# Designing a minibinder for an archaeal CBS domain protein

The target is a CBS domain-containing protein from Archaea.

Target sequence: MKVRHWIDEDVATSSGDISIKEAISILYKRHIGSIIIIDKDKKCKGIFTERDAIRVIADDIPLNTRLAEVMTTNLKTIDEHATFSMAKEIMRTHNIRHLPVVDEQGRLIGLLSLRKILDEVHEMHKIGR

Starting binder, a 63-residue minibinder: MSEEERRRAKRMFRTWAEGAMEYLEENGEATPESRERAVKAVGRVVFDIFDLPSEEDLEEIMQ

Structure prediction before any mutation:
């Protein structure tokens, strides 16, 4: 099965210029687990997750700090034509829960979450009984 | 604020405060002072996100 059939296209994106406070507000008010930071060309530059927000708070980093200063920049992405098996291995190997899905130019087309992958595997076992 | 909003604020506070304290322990940085600081910081985030009308409402959420 290809990841493009299961991506969430309603993805929060931002430049890195917003504050941490603004990013946390977006995460909570929109009920989402991550924000993808993109550049002018829509290319993925980083990610800011609920885990990152908790880390920032625990490290007592001022909430008016720019998001770009605290975002995860060692970003793993996956091609839209890849399989779930490939996505699951990347997420397991790098201990990540949110995996941006990109096109050939590195532009963001969607997001895959570990919870969504696990939910879909569980549904498959129920149906394939 | 509504009962639903108060419940959501409590849930966010408890979840994020627990996460912050767990993070401090995993990194060998947990002290009574750092834990108290992290808990208060989470409270300030909840205060701002939910537009709590007073510090009294925040204190109820943090219980």
């Amino acid at each position: 099965m290809k990841v493009r059939h299961w991506i969430d296209e309603d993805v929060a994106t931002s430049s890195g210029d917003i504050s941490i406070k603004e990013a946390i507000s977006i995460l909570y008010k929109r009920h989402i687990g991550s924000i993808i930071i993109i550049d002018k060309d829509k290319k993925c530059k980083g990610i800011f997750t609920e885990r990152d927000a908790i880390r920032v708070i625990a490290d007592d980093i001022p909430l008016n700090t720019r998001l770009a200063e605290v975002m995860t920049t060692n970003l793993k992405t996956i091609d839209e034509h890849a399989t779930f098996s490939m996505a699951k291995e990347i997420m397991r190997t790098h201990n990540i829960r949110h995996l941006p899905v990109v096109d050939e130019q590195g532009r963001l087309i969607g997001l895959l979450s570990l919870r969504k992958i696990l939910d879909e595997v569980h549904e498959m076992h129920k149906i394939g009984r | 604020m509504s009962e639903e909003e108060r419940r959501r604020a409590k849930r966010m506070f408890r979840t994020w405060a627990e996460g912050a304290m767990e993070y401090l322990e995993e990194n060998g940085e947990a002290t009574p002072e750092s834990r108290e600081r992290a808990v208060k910081a989470v409270g300030r985030v909840v205060f701002d996100i939910f537009d709590l009308p007073s510090e009294e409402d925040l204190e109820e959420i943090m219980q």

The site is mostly helical. The target's Ile24, Tyr28, Ile54, Ile57, Ala58 and Leu63 offer hydrophobic surface, accompanied by charged Lys21, Glu50, Asp59 and Asp60. Two binder helices meet it, and every edit is to the binder. All structures and outcomes here are computed predictions, and real binding may differ.

## 1. A20L/R37L

In helix 1, Ala20 grazes target Ile54 and Ala58; in helix 2, Arg37 forms a salt bridge with target Asp60. Carrying A20L/R37L, the binder is predicted to be greatly impaired. No reliable pose emerges; crowding or the missing charge could be responsible.

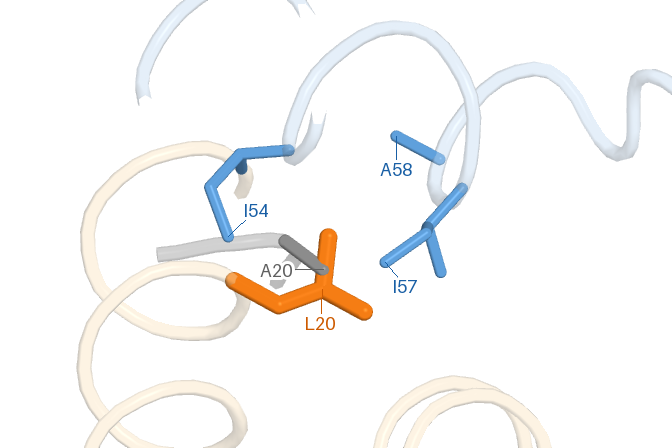
A20L beside target Ile54, Ile57 and Ala58, with the old side chain gray, the new orange and target residues blue. Dashes in these pictures mark polar contacts in a single prediction; the description keeps to bonds found in a majority of the models.

## 2. A41G/D48V

In helix 2, Ala41 brushes target Ile57 and Asp48 pairs with target Lys21. If A41G/D48V is made, binding is likely to be comparable. Val48 contacts target Lys21 and Leu63, perhaps trading charge pairing for hydrophobic contact. The starting design remains the running best.

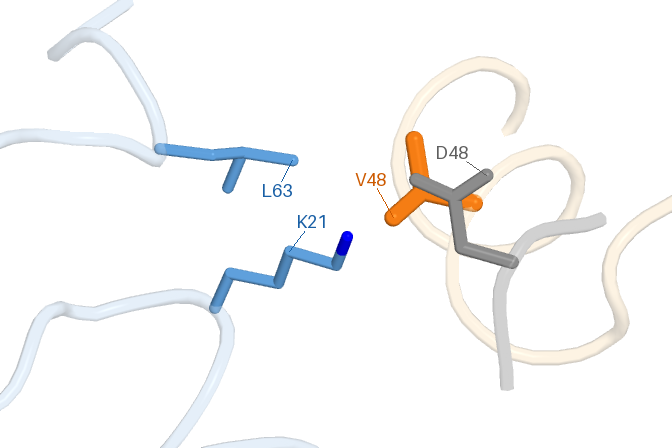
D48V with target Lys21 and Leu63.

## 3. M12Y/Y23W

In helix 1, Met12 rests on target Tyr28, while Tyr23 lies against target Arg55, Ala58 and Asp59, hydrogen-bonding to the last. With M12Y/Y23W, predicted affinity falls sharply. Both replacements keep most contacts, although binder Trp16 loses its hydrogen bond to target Glu50. The bulky indole may fit poorly, but the contacts leave this unclear.

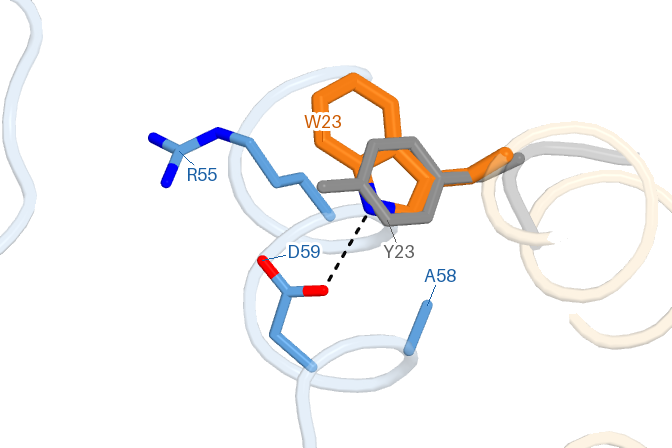
Y23W with target Arg55, Ala58 and Asp59.

## 4. V42A/D48E

Val42, in helix 2, skims target Ile57, and Asp48 pairs with target Lys21. Following V42A/D48E, the binder is expected to bind more tightly. The longer Glu48 keeps the salt bridge and reaches target Leu63. Binder Ala20 and Ala41 gain contacts while Trp16 loses some, suggesting that the helices resettle. Both edits carry forward, with neither separately credited.

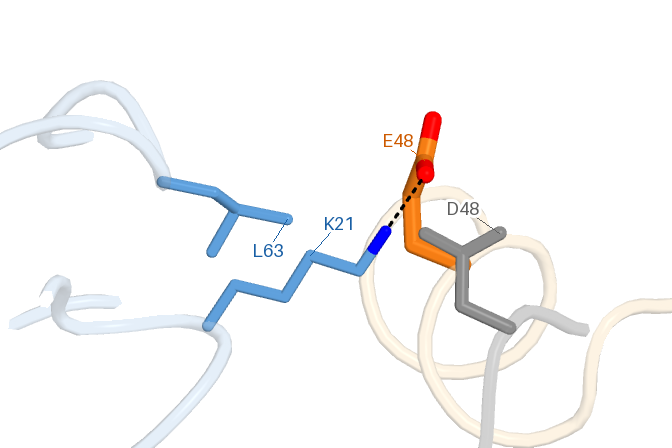
D48E with target Lys21 and Leu63.

## 5. R44F/V45Q

In helix 2, Arg44 now pairs with target Asp60, and Val45 nestles among target Ile24, Ile57 and Leu63. Carrying R44F/V45Q, the binder is predicted to be severely impaired, without a dependable pose. Removing a charge partner and putting a polar amide among hydrocarbons are both plausible costs.

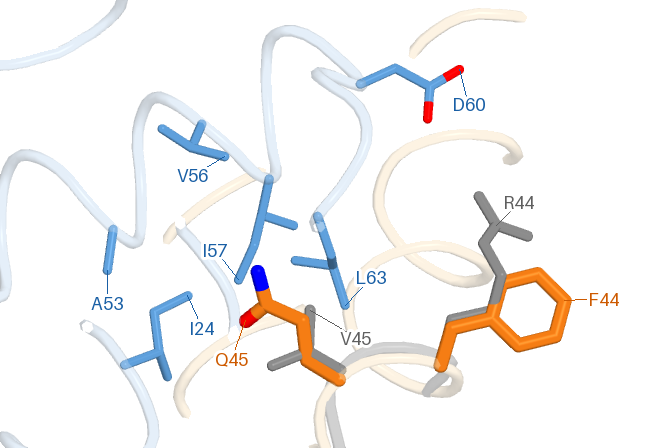
R44F/V45Q with target Ile24, Ile57, Asp60 and Leu63.

## 6. V45L/E48D

Val45 occupies that hydrophobic patch, and Glu48 reaches target Lys21 and Leu63. If V45L/E48D is made, binding is likely to be similar. Leu45 keeps valine's partners, apparently suiting the patch, while Asp48 touches Lys21 without a salt bridge. Neither edit is kept.

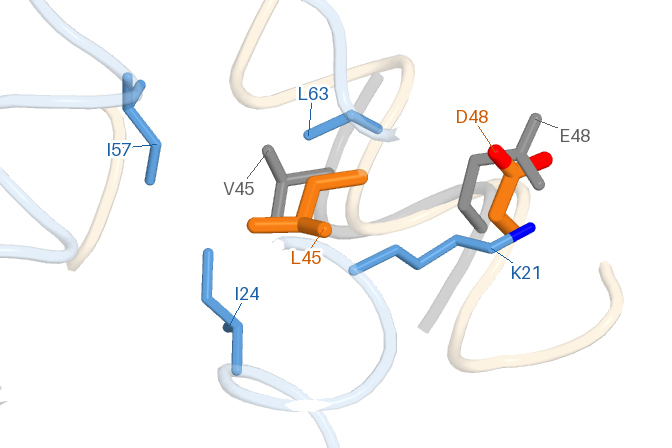
V45L/E48D with target Lys21, Ile24, Ile57 and Leu63.

## 7. G19T/L24F

In helix 1, Gly19 just meets target Ile54 and Leu24 leans on target Ala58. With G19T/L24F, predicted affinity drops steeply. The pose becomes uncertain, possibly because larger side chains obstruct the helix's close approach.

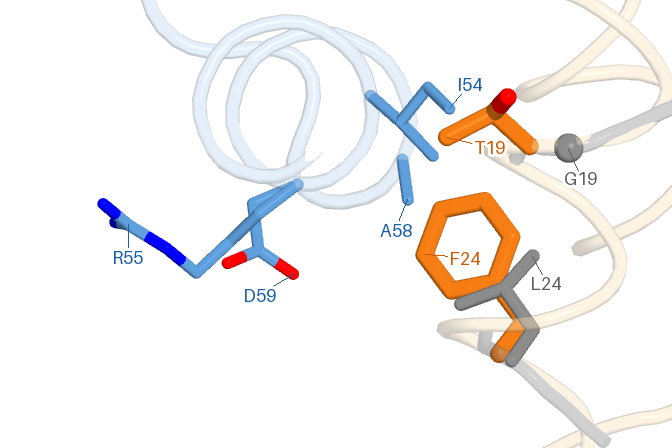
G19T/L24F laid onto the earlier design's pose, with target Ile54, Arg55, Ala58 and Asp59.

## 8. R8D/Y23F

Arg8, in helix 1, grazes target Tyr28; Tyr23 contacts target Arg55 and Ala58. Following R8D/Y23F, the binder is expected to bind about as tightly as the running best, which stands. Asp8 hydrogen-bonds to Tyr28 and Phe23 retains the ring contacts, suggesting that the hydroxyl is dispensable here.

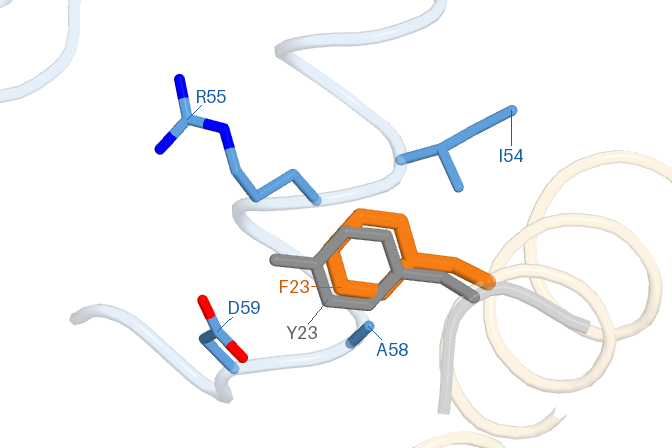
Y23F with target Ile54, Arg55, Ala58 and Asp59.

## 9. G19W/V45F

Gly19 lies near target Ile54, and Val45 sits among target Ile24, Ile57 and Leu63. Carrying G19W/V45F, the binder is predicted to be much weaker. Yet Trp19 presses on Ile54 and Phe45 adds target Val56. Extra contact need not mean better fit: the rings may wedge the surfaces apart.

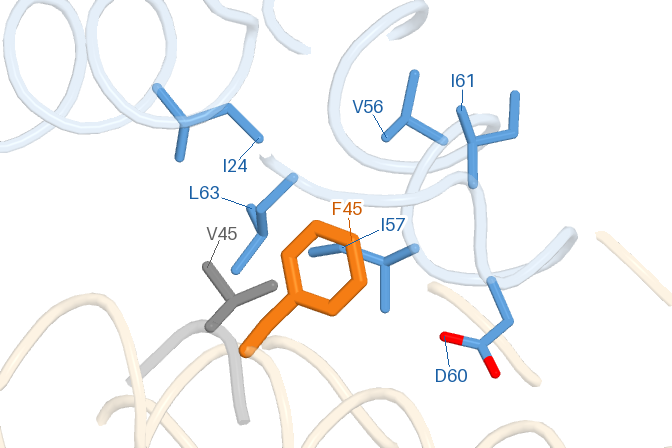
V45F with target Ile24, Val56, Ile57 and Leu63.

## 10. R8Q/L24Q

Arg8 brushes target Tyr28, and Leu24 covers target Ala58. If R8Q/L24Q is made, binding is likely to be poorer. Gln8 hydrogen-bonds to Tyr28 and Gln24 to the Ala58 backbone. Since a polar residue at position 8 was tolerated earlier, losing leucine's hydrophobic contact seems the likelier cost.

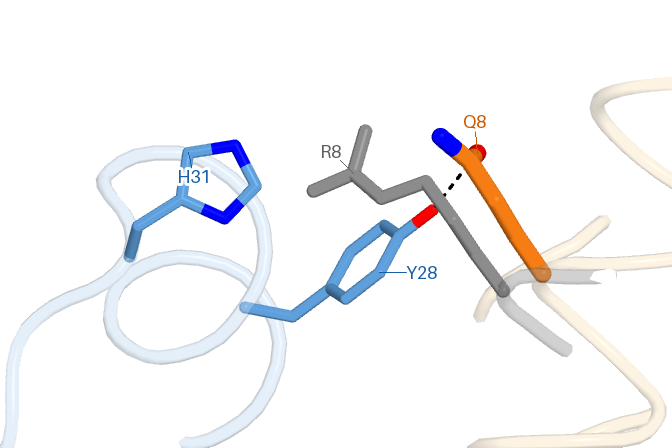
R8Q with target Tyr28 and His31.

## 11. A41R/F50A

In helix 2, Ala41 touches target Ile57 and Asp60, and Phe50 rests on target Tyr28. With A41R/F50A, predicted affinity rises. Arg41 takes over the Asp60 salt bridge from binder Arg44 and hydrogen-bonds to the backbone of target Asp60 and Ile61, while Ala50 still meets Tyr28. Anchoring this target loop may help, though neither edit is isolated. Both carry forward.

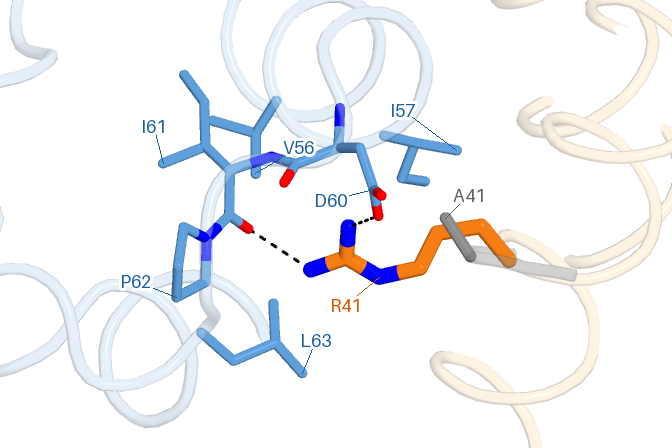
A41R with target Ile57, Asp60, Ile61 and Leu63.

## 12. R8I/M12Y

Arg8 now contacts target Tyr28 and His31, hydrogen-bonding to both, and Met12 lies on Tyr28. Following R8I/M12Y, the binder is expected to bind more tightly. Ile8 rests against both rings, Tyr12 hydrogen-bonds to His31 while keeping Tyr28, and binder Trp16 also reaches Tyr28. Better enclosure of that ring may explain the gain, and both edits are kept. M12Y also appeared in variant 3, so its companion or background probably mattered there.

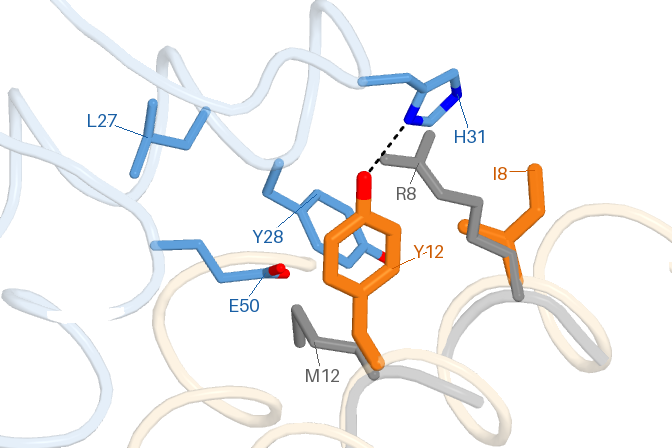
R8I/M12Y with target Leu27, Tyr28, His31 and Glu50.

## 13. A9M/G19E

In helix 1, Ala9 skims target Tyr28 and Gly19 skims target Ile54. Carrying A9M/G19E, the binder is predicted to be greatly impaired. Met9 adds little, Glu19 brings charge against Ile54, and binder Ile8 loses its contacts. Every replacement of Gly19 has accompanied a large loss, suggesting tight space, although none came alone.

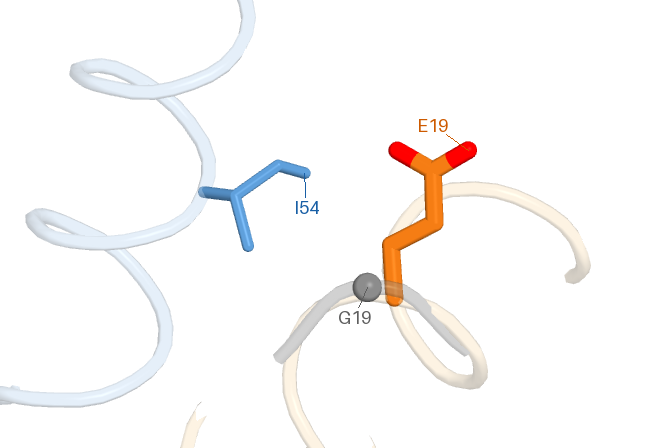
G19E with target Ile54.

## 14. R41L/A50P

Arg41 engages target Ile57, Asp60 and the Ile61 backbone; Ala50 touches target Tyr28. If R41L/A50P is made, binding is likely to be far poorer. No trustworthy pose results. Leucine cannot make arginine's polar bonds, and proline may distort helix 2.

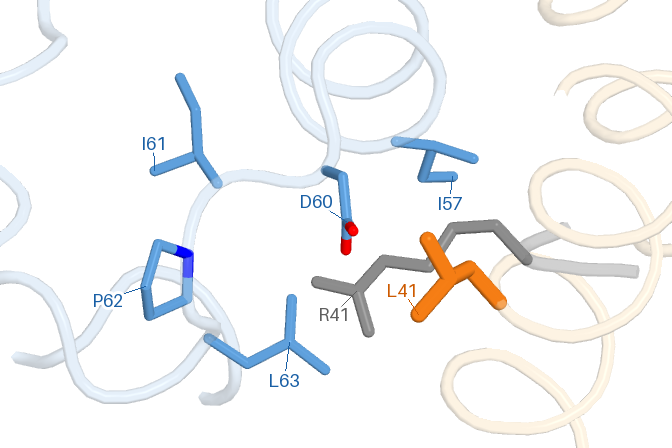
R41L with target Ile57, Asp60 and Ile61.

## 15. I49S/D51P

Ile49, in helix 2, spans target Lys21, Ile24, Ser25 and Tyr28; Asp51, in the following loop, grazes target Lys29. With I49S/D51P, predicted affinity falls sharply. Neither replacement holds a stable contact. Serine is probably too small and polar for this surface, and proline may constrain the loop.

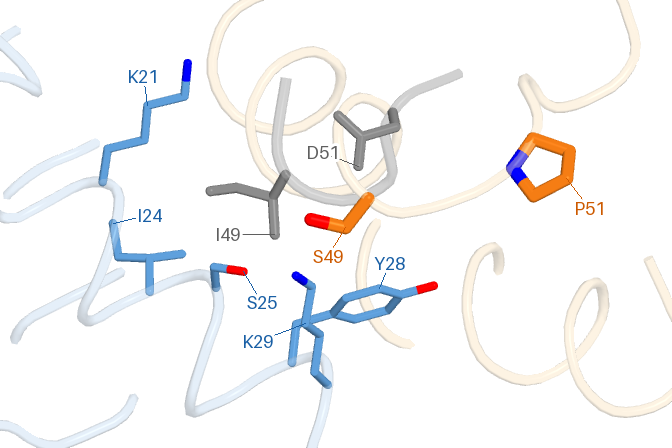
I49S/D51P with target Lys21, Ile24, Ser25, Tyr28 and Lys29.

## 16. T15R/I49L

Thr15, in helix 1, brushes target Glu50 and Ile54, while Ile49 covers the surface between target Lys21 and Tyr28. Following T15R/I49L, the binder is expected to bind about as tightly as the running best, which stands. Arg15 forms a salt bridge with Glu50 and Leu49 keeps all but Lys21, but binder Val45 loses its hydrophobic contacts. Gains and losses may cancel.

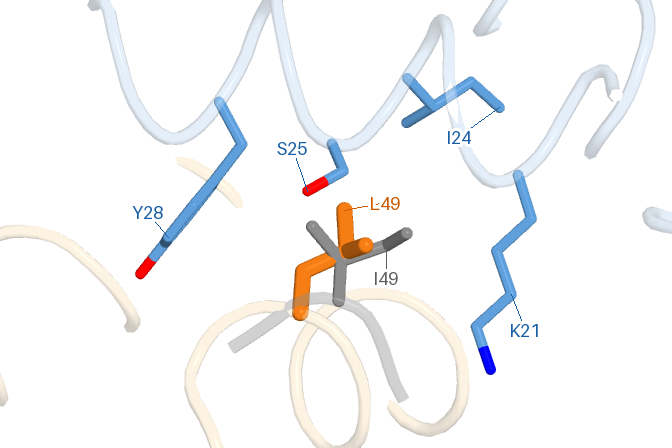
I49L with target Lys21, Ile24, Ser25 and Tyr28.

## 17. A42P/E48H

Ala42 just reaches target Ile57, and Glu48 pairs with target Lys21. Carrying A42P/E48H, the binder is predicted to be severely impaired, with no reliable pose. Proline may break helix 2. Histidine also removes the negative charge, though earlier variants tolerated losing this salt bridge.

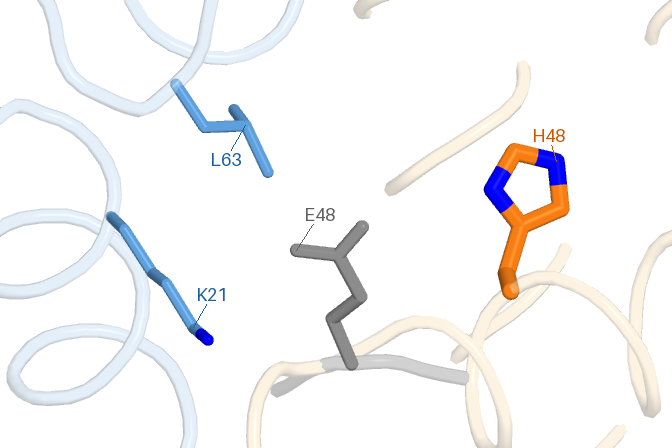
E48H laid onto the earlier design's pose, with target Lys21 and Leu63.

## 18. A38R/E48R

Ala38, in helix 2, grazes target Ile57, and Glu48 again pairs with target Lys21. If A38R/E48R is made, binding is likely to be far poorer. The pose shifts, and neither arginine finds a lasting partner. Crowding at position 38 or repulsion between Arg48 and Lys21 could explain this.

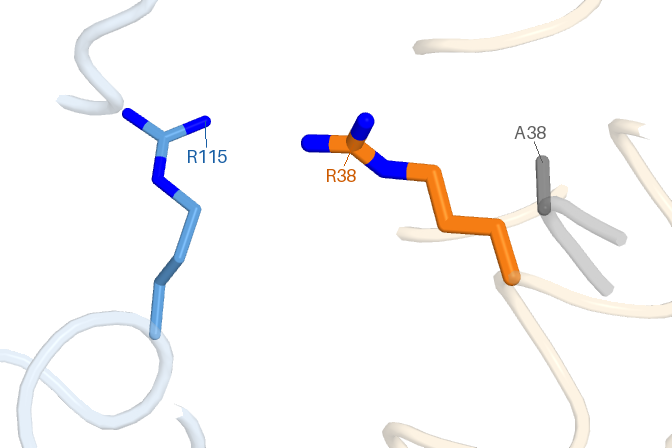
A38R, with the old binder laid onto the new pose and target Arg115 drawn.

## What the target wants

The best design is variant 12, carrying R8I/M12Y/A41R/V42A/D48E/F50A. Its modelled interface is confident, and it is predicted to bind far better than the start.

Final sequence: MSEEERRIAKRYFRTWAEGAMEYLEENGEATPESRERAVKRAGRVVFEIADLPSEEDLEEIMQ

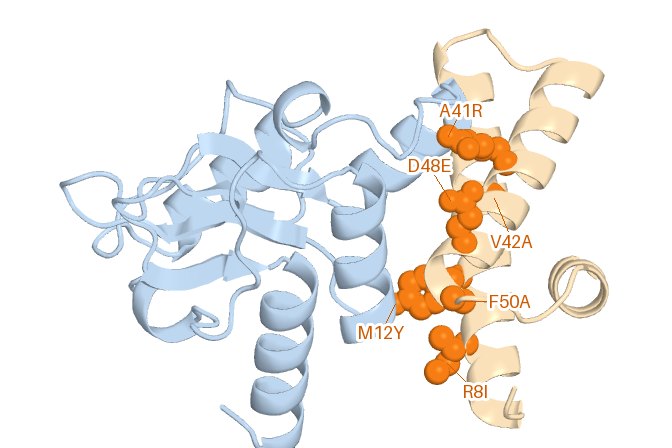
The final complex, target pale blue and binder pale orange, with side chains that differ from the start as orange spheres.

The predictions favor a hydrophobic core. Binder Ile8, Tyr12, Trp16, Ile49 and Ala50 surround target Tyr28, with Trp16, never edited, also covering target Ile24, Ile54 and Ile57. Positions 24, 45 and 49 appear to need aliphatic side chains, and position 23 a tyrosine or phenylalanine ring.

Around this core, they favor binder Arg41 against target Asp60 and the neighboring backbone, Tyr12's hydroxyl toward target His31, and Glu48 near target Lys21, although that charge seems negotiable.

Because edits came in pairs, individual blame remains an inference. Still, the predictions favor keeping binder positions 19, 20, 38 and 42 small, and avoiding polar replacements in the core, a large ring at 45, positive charge at 48, and proline in or just after helix 2.